Designing a minibinder against truncated hemoglobin GlbO

Let's begin with the surface our binder covers on GlbO, a bacterial group 2 truncated hemoglobin. Its helices present aromatic and aliphatic side chains, and beside them runs a long loop rich in arginine and histidine. A 67-residue minibinder lies across both regions.

The target sequence: MADSFFEKVGGEKTFNDLVSHFYALVAVNPVLRPMYPDQDLKAAAQRLQMFLVQYWGGPSTYSEQRGHPRLRMRHAPFHIASKQRDEWLNCMRQAVDGLAIEQELKTELWNYLEMAAHSMVNQPD

The starting binder: SAAAGLTFDLKVQFAMLLMMREERRAARGWPPPTMTPEERAEDEEEFDEEIRQFLELNPRLRRYFSP

In silico complex, binder last:
């Protein structure tokens, strides 16, 4: 049975390490820090870590009832200054580079995060 | 100053959900122009569940989504 990407990178610990390092860099970044209106970056870090674990965390085996309404994003402002994106990527690159995992896994993780950050330009209104 | 707008992190998270949907389609051989009605329904149901989970983590974003 092949290991999932989540298992190969080291599971939840790896995402905790990544997010902790990333937000330590955000906390002292003059472009990014002001984007977080609350005084506590820990809440932001917890949400990102939970999302990444869910995103890569293996099979979705919920036995939840089907039939929920289909939801669509109505409007979101996706015009972000490229300076903010570039600083986000800079901090995230450092956090990925700092992980104690094989380089090929770092490369795969980085490629996903970079692609996501750049796809903001092509998202619909 | 009702500016609880989307942070860049949240926009990246939503982009990743869209990327995951496209990867599932590719892995299953479901490019959108050729999906059958059954494949389309399954694709939509899976994405609806991902959106539901995303909004549970980020309830302030519900205002940007509707049926």
């Amino acid at each position: 049975m092949a290991d999932s990407f989540f298992e190969k990178v080291g599971g939840e610990k790896t995402f905790n390490d990544l997010v902790s390092h990333f937000y330590a860099l955000v906390a002292v970044n003059p472009v990014l820090r002001p984007m977080y209106p609350d005084q506590d970056l820990k809440a932001a870090a917890q949400r990102l870590q939970m999302f990444l674990v869910q995103y890569w965390g293996g099979p979705s085996t919920y036995s939840e009832q089907r039939g929920h309404p289909r939801l669509r994003m109505r409007h979101a402002p996706f015009h972000i200054a490229s300076k903010q994106r570039d600083e986000w990527l800079n901090c995230m690159r450092q956090a990925v580079d700092g992980l104690a995992i094989e380089q090929e896994l770092k490369t795969e993780l980085w490629n996903y995060l970079e692609m996501a950050a750049h796809s903001m330009v092509n998202q619909p209104d | 100053s009702a500016a609880a707008g989307l942070t860049f992190d949240l926009k990246v998270q939503f982009a990743m959900l869209l990327m995951m949907r496209e990867e599932r389609r590719a892995a299953r051989g479901w490019p959108p122009p050729t999906m059958t009605p059954e494949e389309r329904a399954e694709d939509e149901e899976e994405f609806d569940e991902e959106i539901r989970q995303f909004l549970e983590l980020n309830p302030r974003l519900r205002r940007y989504f509707s049926p």

Every effect on binding you hear about is a prediction, drawn from structures that are themselves computed rather than measured. Edits are always to the binder, and each mutant is built on and compared with the best design so far, the incumbent.

1. What Leu6→Met + Met20→Arg + Glu45→Ala does, basically, is boost predicted binding. On the binder's first helix, Arg20 still rests against target Tyr55 and adds a hydrogen bond to its backbone, a plausible source of the gain. On the second helix, position 45 trades a salt bridge with target Arg66 for packing on target Tyr62. Loop position 6 has no steady partner either way. We carry all three edits forward.

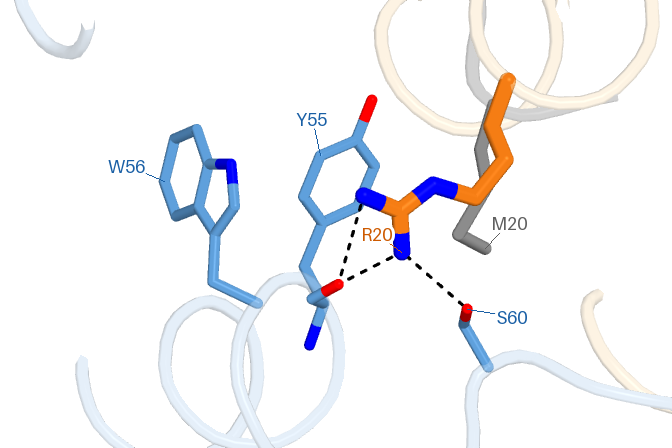
Met20→Arg beside target Tyr55 and Trp56, with the old side chain gray, the new one orange and target residues blue. Only one of the repeated predictions is pictured each time, with dashes for its possible hydrogen bonds; the text follows the consensus of the predictions, so the two can differ.

2. Lys11→Ser + Gln13→Val + Arg52→His leaves the binder's modelled hold far looser than the incumbent's. Ser11 only grazes the patch that lysine covers, target Phe78, Ile80 and Met120, and Val13 loses target Leu48. His52 gains a hydrogen bond to the backbone of target Pro69, but the binder shifts. The shorter side chains probably lack the necessary reach.

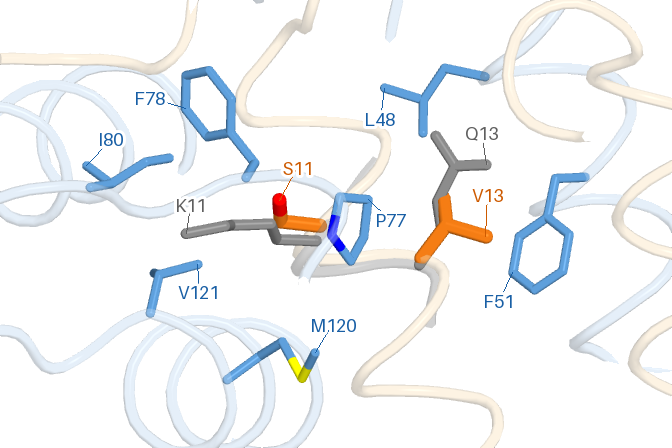
Lys11→Ser and Gln13→Val with target Leu48, Phe51, Phe78, Ile80 and Met120.

3. Once Arg20→Lys + Glu46→Val + Leu57→Ser is made, the predicted interaction is undermined. Lys20 keeps the charge and the packing on target Tyr55, but not the hydrogen bond. On the second helix, Val46 lets go of target Tyr62, and little Ser57 gives up target Met50 and Phe51. Any of these losses could matter.

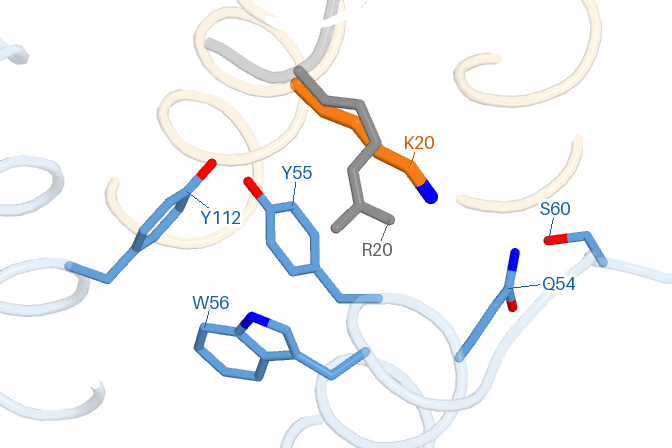
Arg20→Lys with target Gln54, Tyr55 and Trp56.

4. Here's the takeaway for Arg20→Ala + Arg52→Leu + Leu57→Ile: computed binding deteriorates. Ala20 touches target Tyr55 but cannot supply arginine's hydrogen bond. Ile57, branched closer to the backbone than leucine, exchanges target Phe51 for Arg47. Leu52 adds contact with target Leu71, apparently too little to compensate.

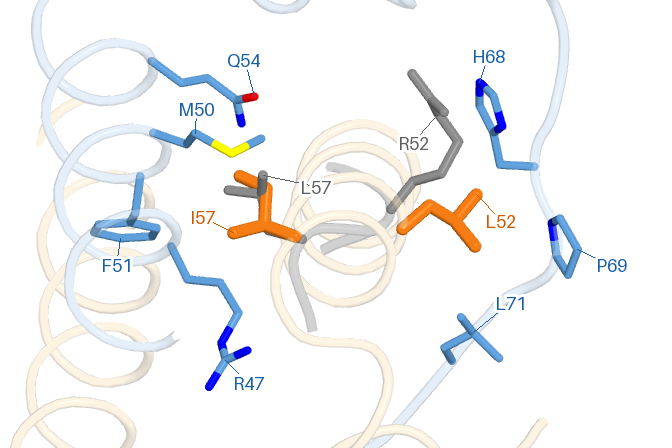
Leu57→Ile and Arg52→Leu with target Arg47, Met50, Phe51, His68 and Leu71.

5. For Gln13→Trp + Ala15→Met + Leu17→Ile, the model expects binding to fall sharply. In the incumbent, these first-helix positions sit against target Leu48, Phe51, Tyr55 and Ala116. The mutant cannot be placed reliably, so we have no new contacts to read. Crowding by tryptophan or methionine is a reasonable guess.

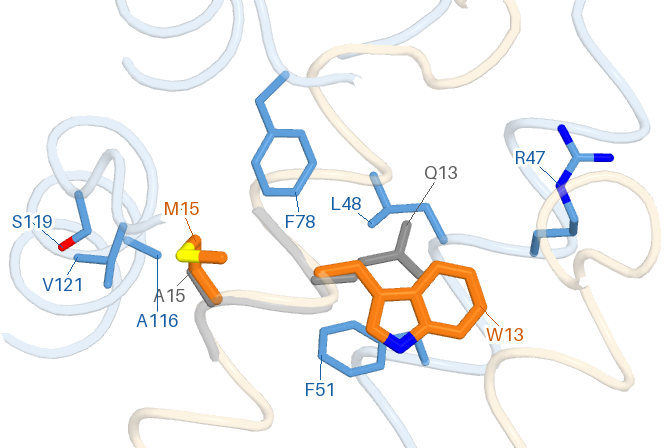
Ala15→Met and Gln13→Trp with target Leu48, Phe51 and Ala116.

6. What Met6→Phe + Ala15→Tyr + Glu23→Leu does is reduce predicted binding. Position 15 moves from target Ala116 to Met120, Leu23 keeps the packing on target Tyr112, and position 6 still has no regular partner. Perhaps the tyrosine ring cannot fit where alanine's methyl sits, though the contacts don't settle it.

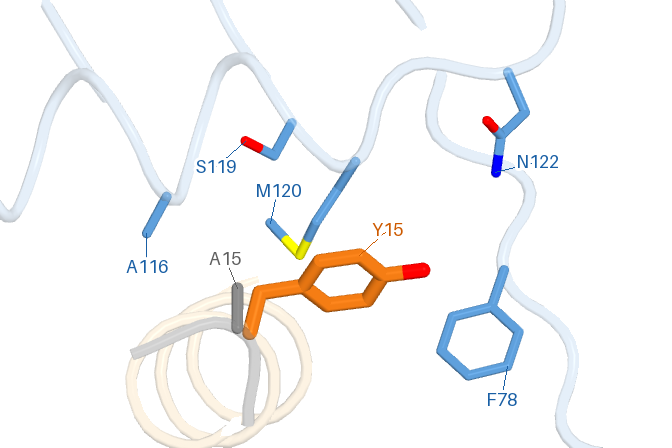
Ala15→Tyr with target Phe78, Ala116 and Met120.

7. Phe54→Lys + Leu57→Glu + Arg60→Lys leaves the computed hold much looser. Binder Phe54 and Leu57 together cover target Met50 and Phe51, and their charged replacements hardly reach them. That greasy patch likely offers little in return for taking a charge out of water. Position 60, on the third helix, stays off the interface.

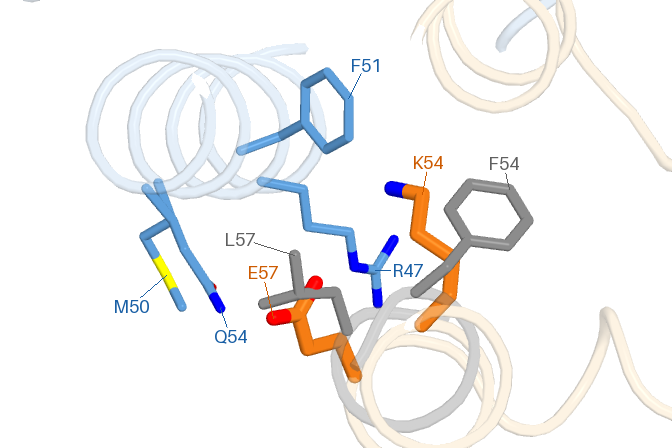
Leu57→Glu and Phe54→Lys with target Arg47, Met50, Phe51 and Gln54.

8. Once Glu44→Arg + Gln53→Arg + Pro67→Gln is made, the modelled interaction is strengthened. The local contacts don't explain why: Arg44 replaces a salt bridge to target Arg70 with packing between like charges, and position 53 still only brushes target Gln54. At the tail, Gln67 packs on target Pro69 in place of Leu71. Farther away, binder Lys11 gains hydrogen bonds to the backbone of target Ala116 and Ala117, which may help. This becomes the incumbent.

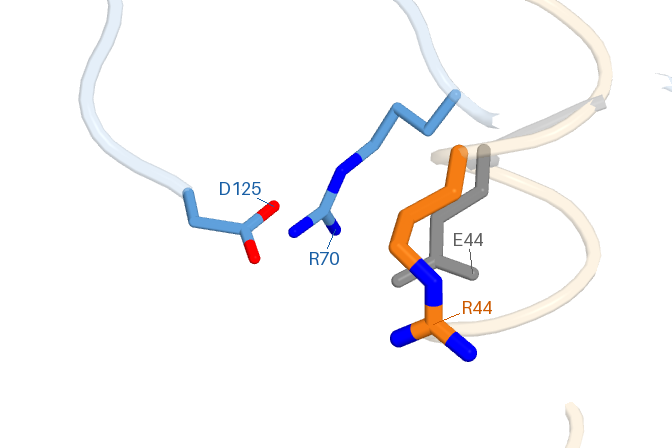
Glu44→Arg with target Arg70 and Asp125.

9. The takeaway for Gln13→Leu + Arg20→Met + Gln67→Pro is that predicted binding deteriorates badly. No trustworthy pose emerges. Methionine cannot make arginine's side-chain hydrogen bond to target Tyr55, and Leu13 may fit target Leu48 and Phe51 less well than glutamine. Since the starting binder has both Met20 and Pro67, suspicion leans toward Leu13.

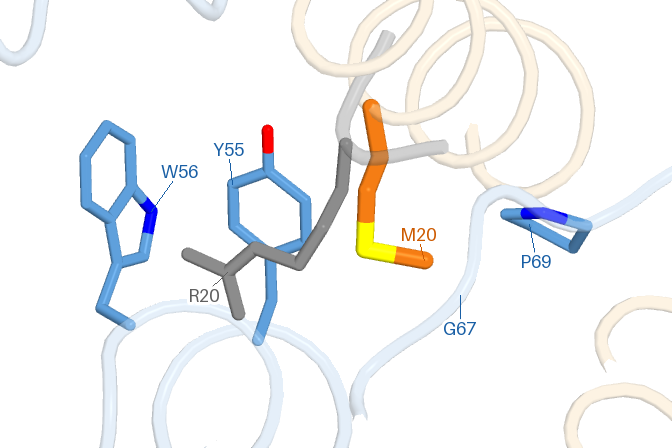
Arg20→Met with target Tyr55 and Trp56.

10. For Asp9→Leu + Arg44→Glu + Glu49→Arg, the model expects binding to drop steeply. It finds no dependable placement. Binder Asp9, early in the first helix, hydrogen-bonds to target Tyr23, Tyr36 and Trp88, and leucine would presumably leave those groups unsatisfied. The charge reversals, near target Arg70 and Tyr62, may also contribute.

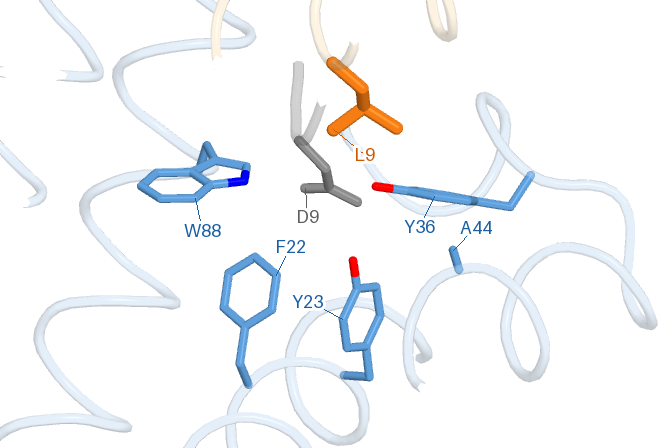
Asp9→Leu, laid onto the incumbent's pose, with target Tyr23, Tyr36 and Trp88.

11. What Met6→Leu + Glu49→Ser + Gln67→Tyr does, basically, is lower expected binding. Leu6 keeps target Pro77 and Phe78, and Ser49 keeps target Tyr62. Tyr67 adds packing on target Leu71 but loses a backbone hydrogen bond to target Arg74, so the ring may be unsettling the binder's tail.

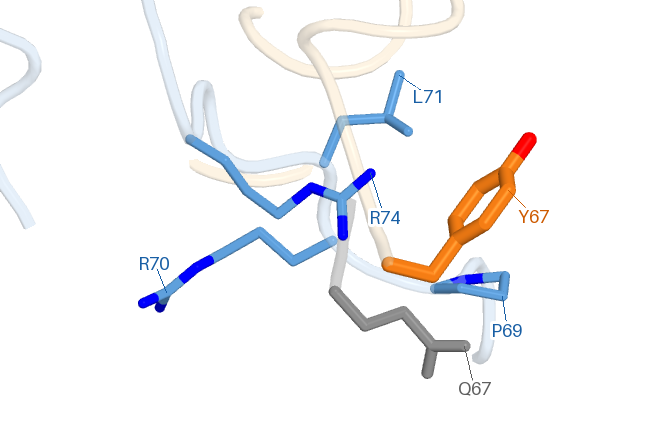
Gln67→Tyr with target Pro69, Leu71 and Arg74.

12. Thr7→Leu + Arg20→Glu + Arg52→Gln leaves the predicted hold far looser. The pose is too uncertain to interpret. In the incumbent, Thr7 leans on target Tyr36, Arg52 makes only glancing contact, and Arg20 donates a hydrogen bond to the backbone of target Tyr55. Glutamate cannot donate that bond, making it a likely contributor.

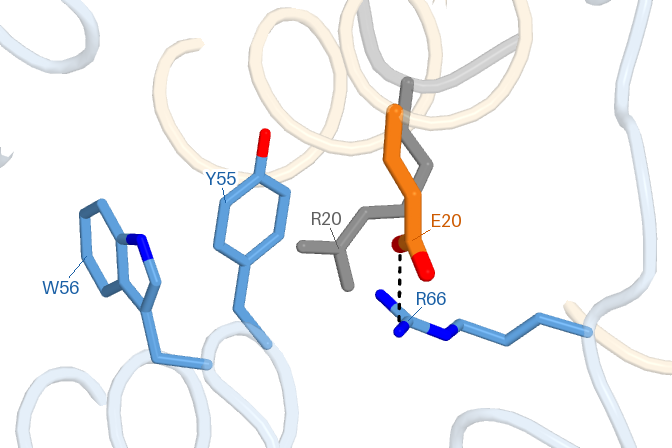
Arg20→Glu with target Tyr55, Trp56 and Arg66.

13. Once Lys11→Asn + Leu18→Asn + Met19→Tyr is made, the computed interaction is severely undermined. Asn11 still touches target Phe78 but lacks lysine's bonds to the backbone of target Ala116, Ala117 and Ser119. Asn18 loses target Val121, and Tyr19 loses target Ala116. The first helix seems to be losing its grip in several places at once.

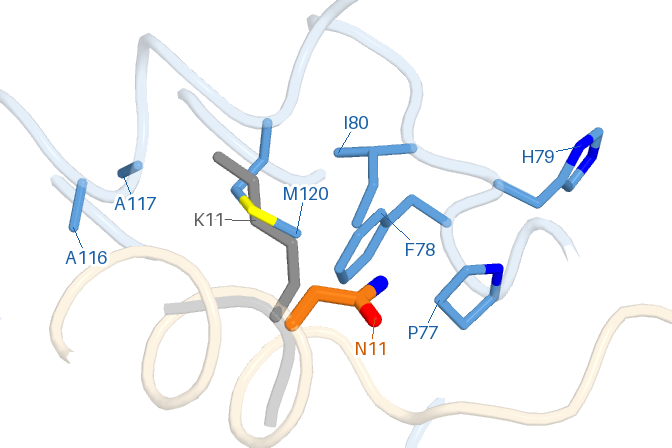
Lys11→Asn with target Phe78, Ala116, Ala117 and Met120.

14. Here's the takeaway for Gln13→Trp + Ala15→Val + Glu23→Leu: modelled binding deteriorates greatly. As in the earlier Trp13 mutant, no reliable pose appears, suggesting limited room by target Leu48 and Phe51. But both mutants also enlarge binder Ala15, and Leu23 cannot keep glutamate's hydrogen bond to target Tyr112, so we cannot blame tryptophan alone.

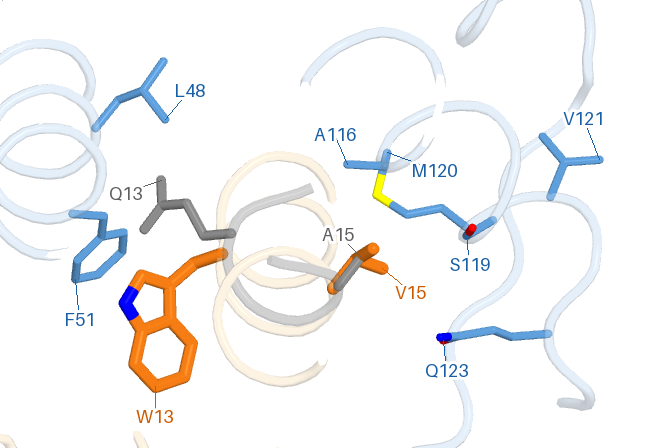
Ala15→Val and Gln13→Trp with target Leu48, Phe51 and Ala116.

15. For Ala3→Pro + Asp9→Thr + Leu10→Glu, the model expects binding to rise. Thr9 gives up the hydrogen bond to target Tyr23, keeps those to target Tyr36 and Trp88, and adds packing on target Leu48. A hydroxyl and a methyl may suit this aromatic pocket better than a charge. Pro3 and Glu10 make no lasting contact, and binder Lys11 loses its bonds to the target backbone. All three edits pass into the new incumbent.

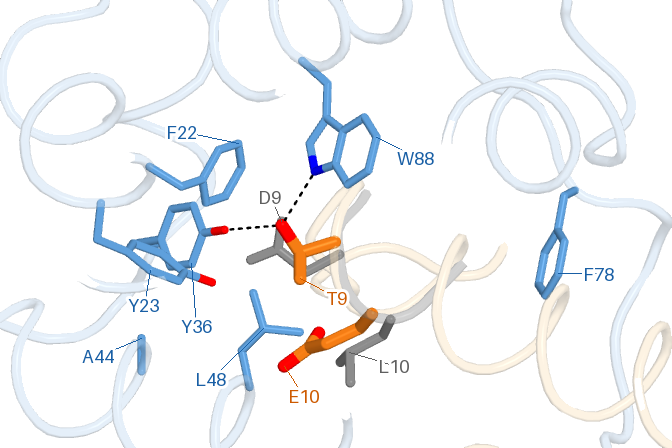
Asp9→Thr and Leu10→Glu with target Tyr23, Tyr36, Leu48, Phe78 and Trp88.

16. What Val12→Ile + Glu49→Lys + Leu57→Phe does is cut predicted binding sharply. Ile12 adds target Ala116 and Met120 to valine's partners, target Trp88 and Ala117, but extra contact in a snug site may mean crowding. Meanwhile Lys49 loses the hydrogen bond to target His68, and Phe57 slips from target Phe51 to Gln54.

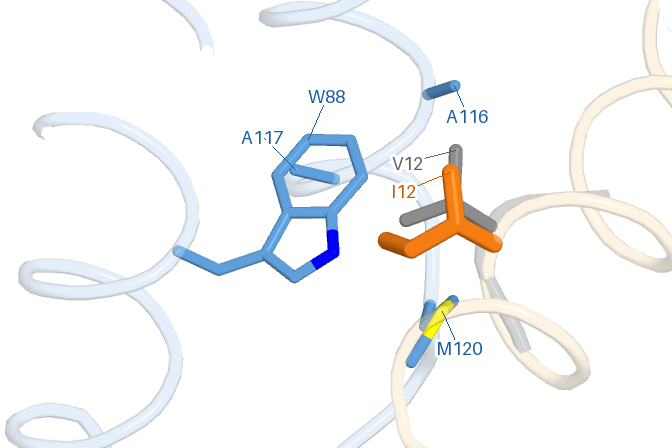
Val12→Ile with target Trp88, Ala116, Ala117 and Met120.

17. Met6→Phe + Ala15→Leu + Phe65→Glu leaves the modelled hold much looser. In the binder's tail, Phe65 lies against target Arg72 and Met73, whereas glutamate only skims that loop despite its arginines. Packing probably counts for more than charge here. Leu15 touches more of the target, including Phe78 and Ser119, yet may act as a wedge. Phe6 keeps target Met73.

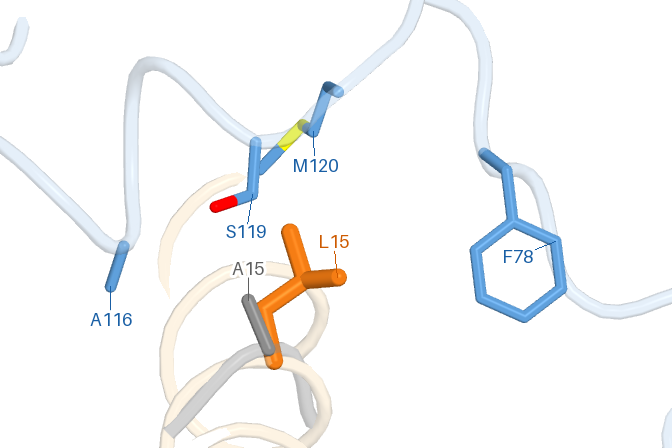
Ala15→Leu with target Phe78, Ala116, Ser119 and Met120.

18. Once Phe8→Val + Gln13→Ile + Phe65→Asp is made, the predicted interaction is heavily undermined. The smaller Val8 keeps target Trp88 but trades target Arg85 and Ala117 for Met35 and Ile80. Asp65 loses target Arg72 and Met73, and the binder moves. Ile13 retains glutamine's partners, so the missing rings seem the likelier cause.

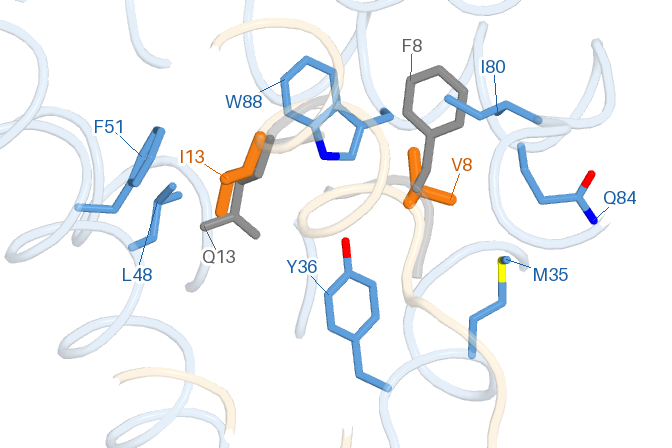
Phe8→Val and Gln13→Ile with target Met35, Leu48, Phe51, Ile80 and Trp88.

Our best design, then, is mutant 15, which also carries the edits of mutants 1 and 8. It is predicted to bind far better than the starting binder, and its interface is modelled with confidence.

Its sequence: SAPAGMTFTEKVQFAMLLMRREERRAARGWPPPTMTPEERAEDRAEFDEEIRRFLELNPRLRRYFSQ

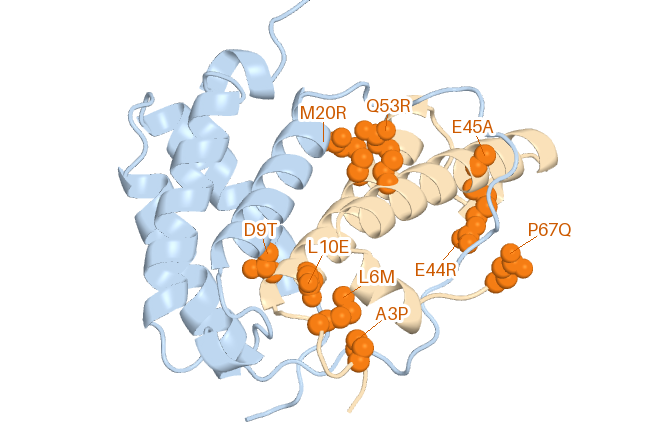
The final complex, with the target pale blue, the binder pale orange and side chains that differ from the start as orange spheres.

So what does GlbO want from a binder? The edits come in groups, so lessons about single positions are inferences. Along the binder's first helix, the predictions favor an aromatic Phe8 and a compact Val12 against target Trp88, with a small, neutral hydrogen bonder, Thr9, alongside. They favor a long Lys11, an unbranched Gln13 and a tiny Ala15. Binder Met16, Leu17 and Met19 supply hydrophobic cover from target Phe51 to Tyr112, while binder Arg20 and Glu23 hydrogen-bond to the target's Tyr55 backbone and Tyr112, respectively.

Beyond that helix, the predictions favor hydrophobic binder Phe54 and Leu57 over the target's Met50 and Phe51 patch, and polar binder Glu49 and Arg52 bonded to target His68. In the tail, they favor binder Phe65 against target Arg72 and Met73, flanked by backbone hydrogen bonds to the same loop.

They disfavor added bulk at binder positions 12, 13 and 15, shorter side chains at 8 and 11, replacing Arg20, and charges at 54, 57 and 65. In these models, a close fit and well-placed hydrogen bonds appear to count for more than matching the target's arginines with acids.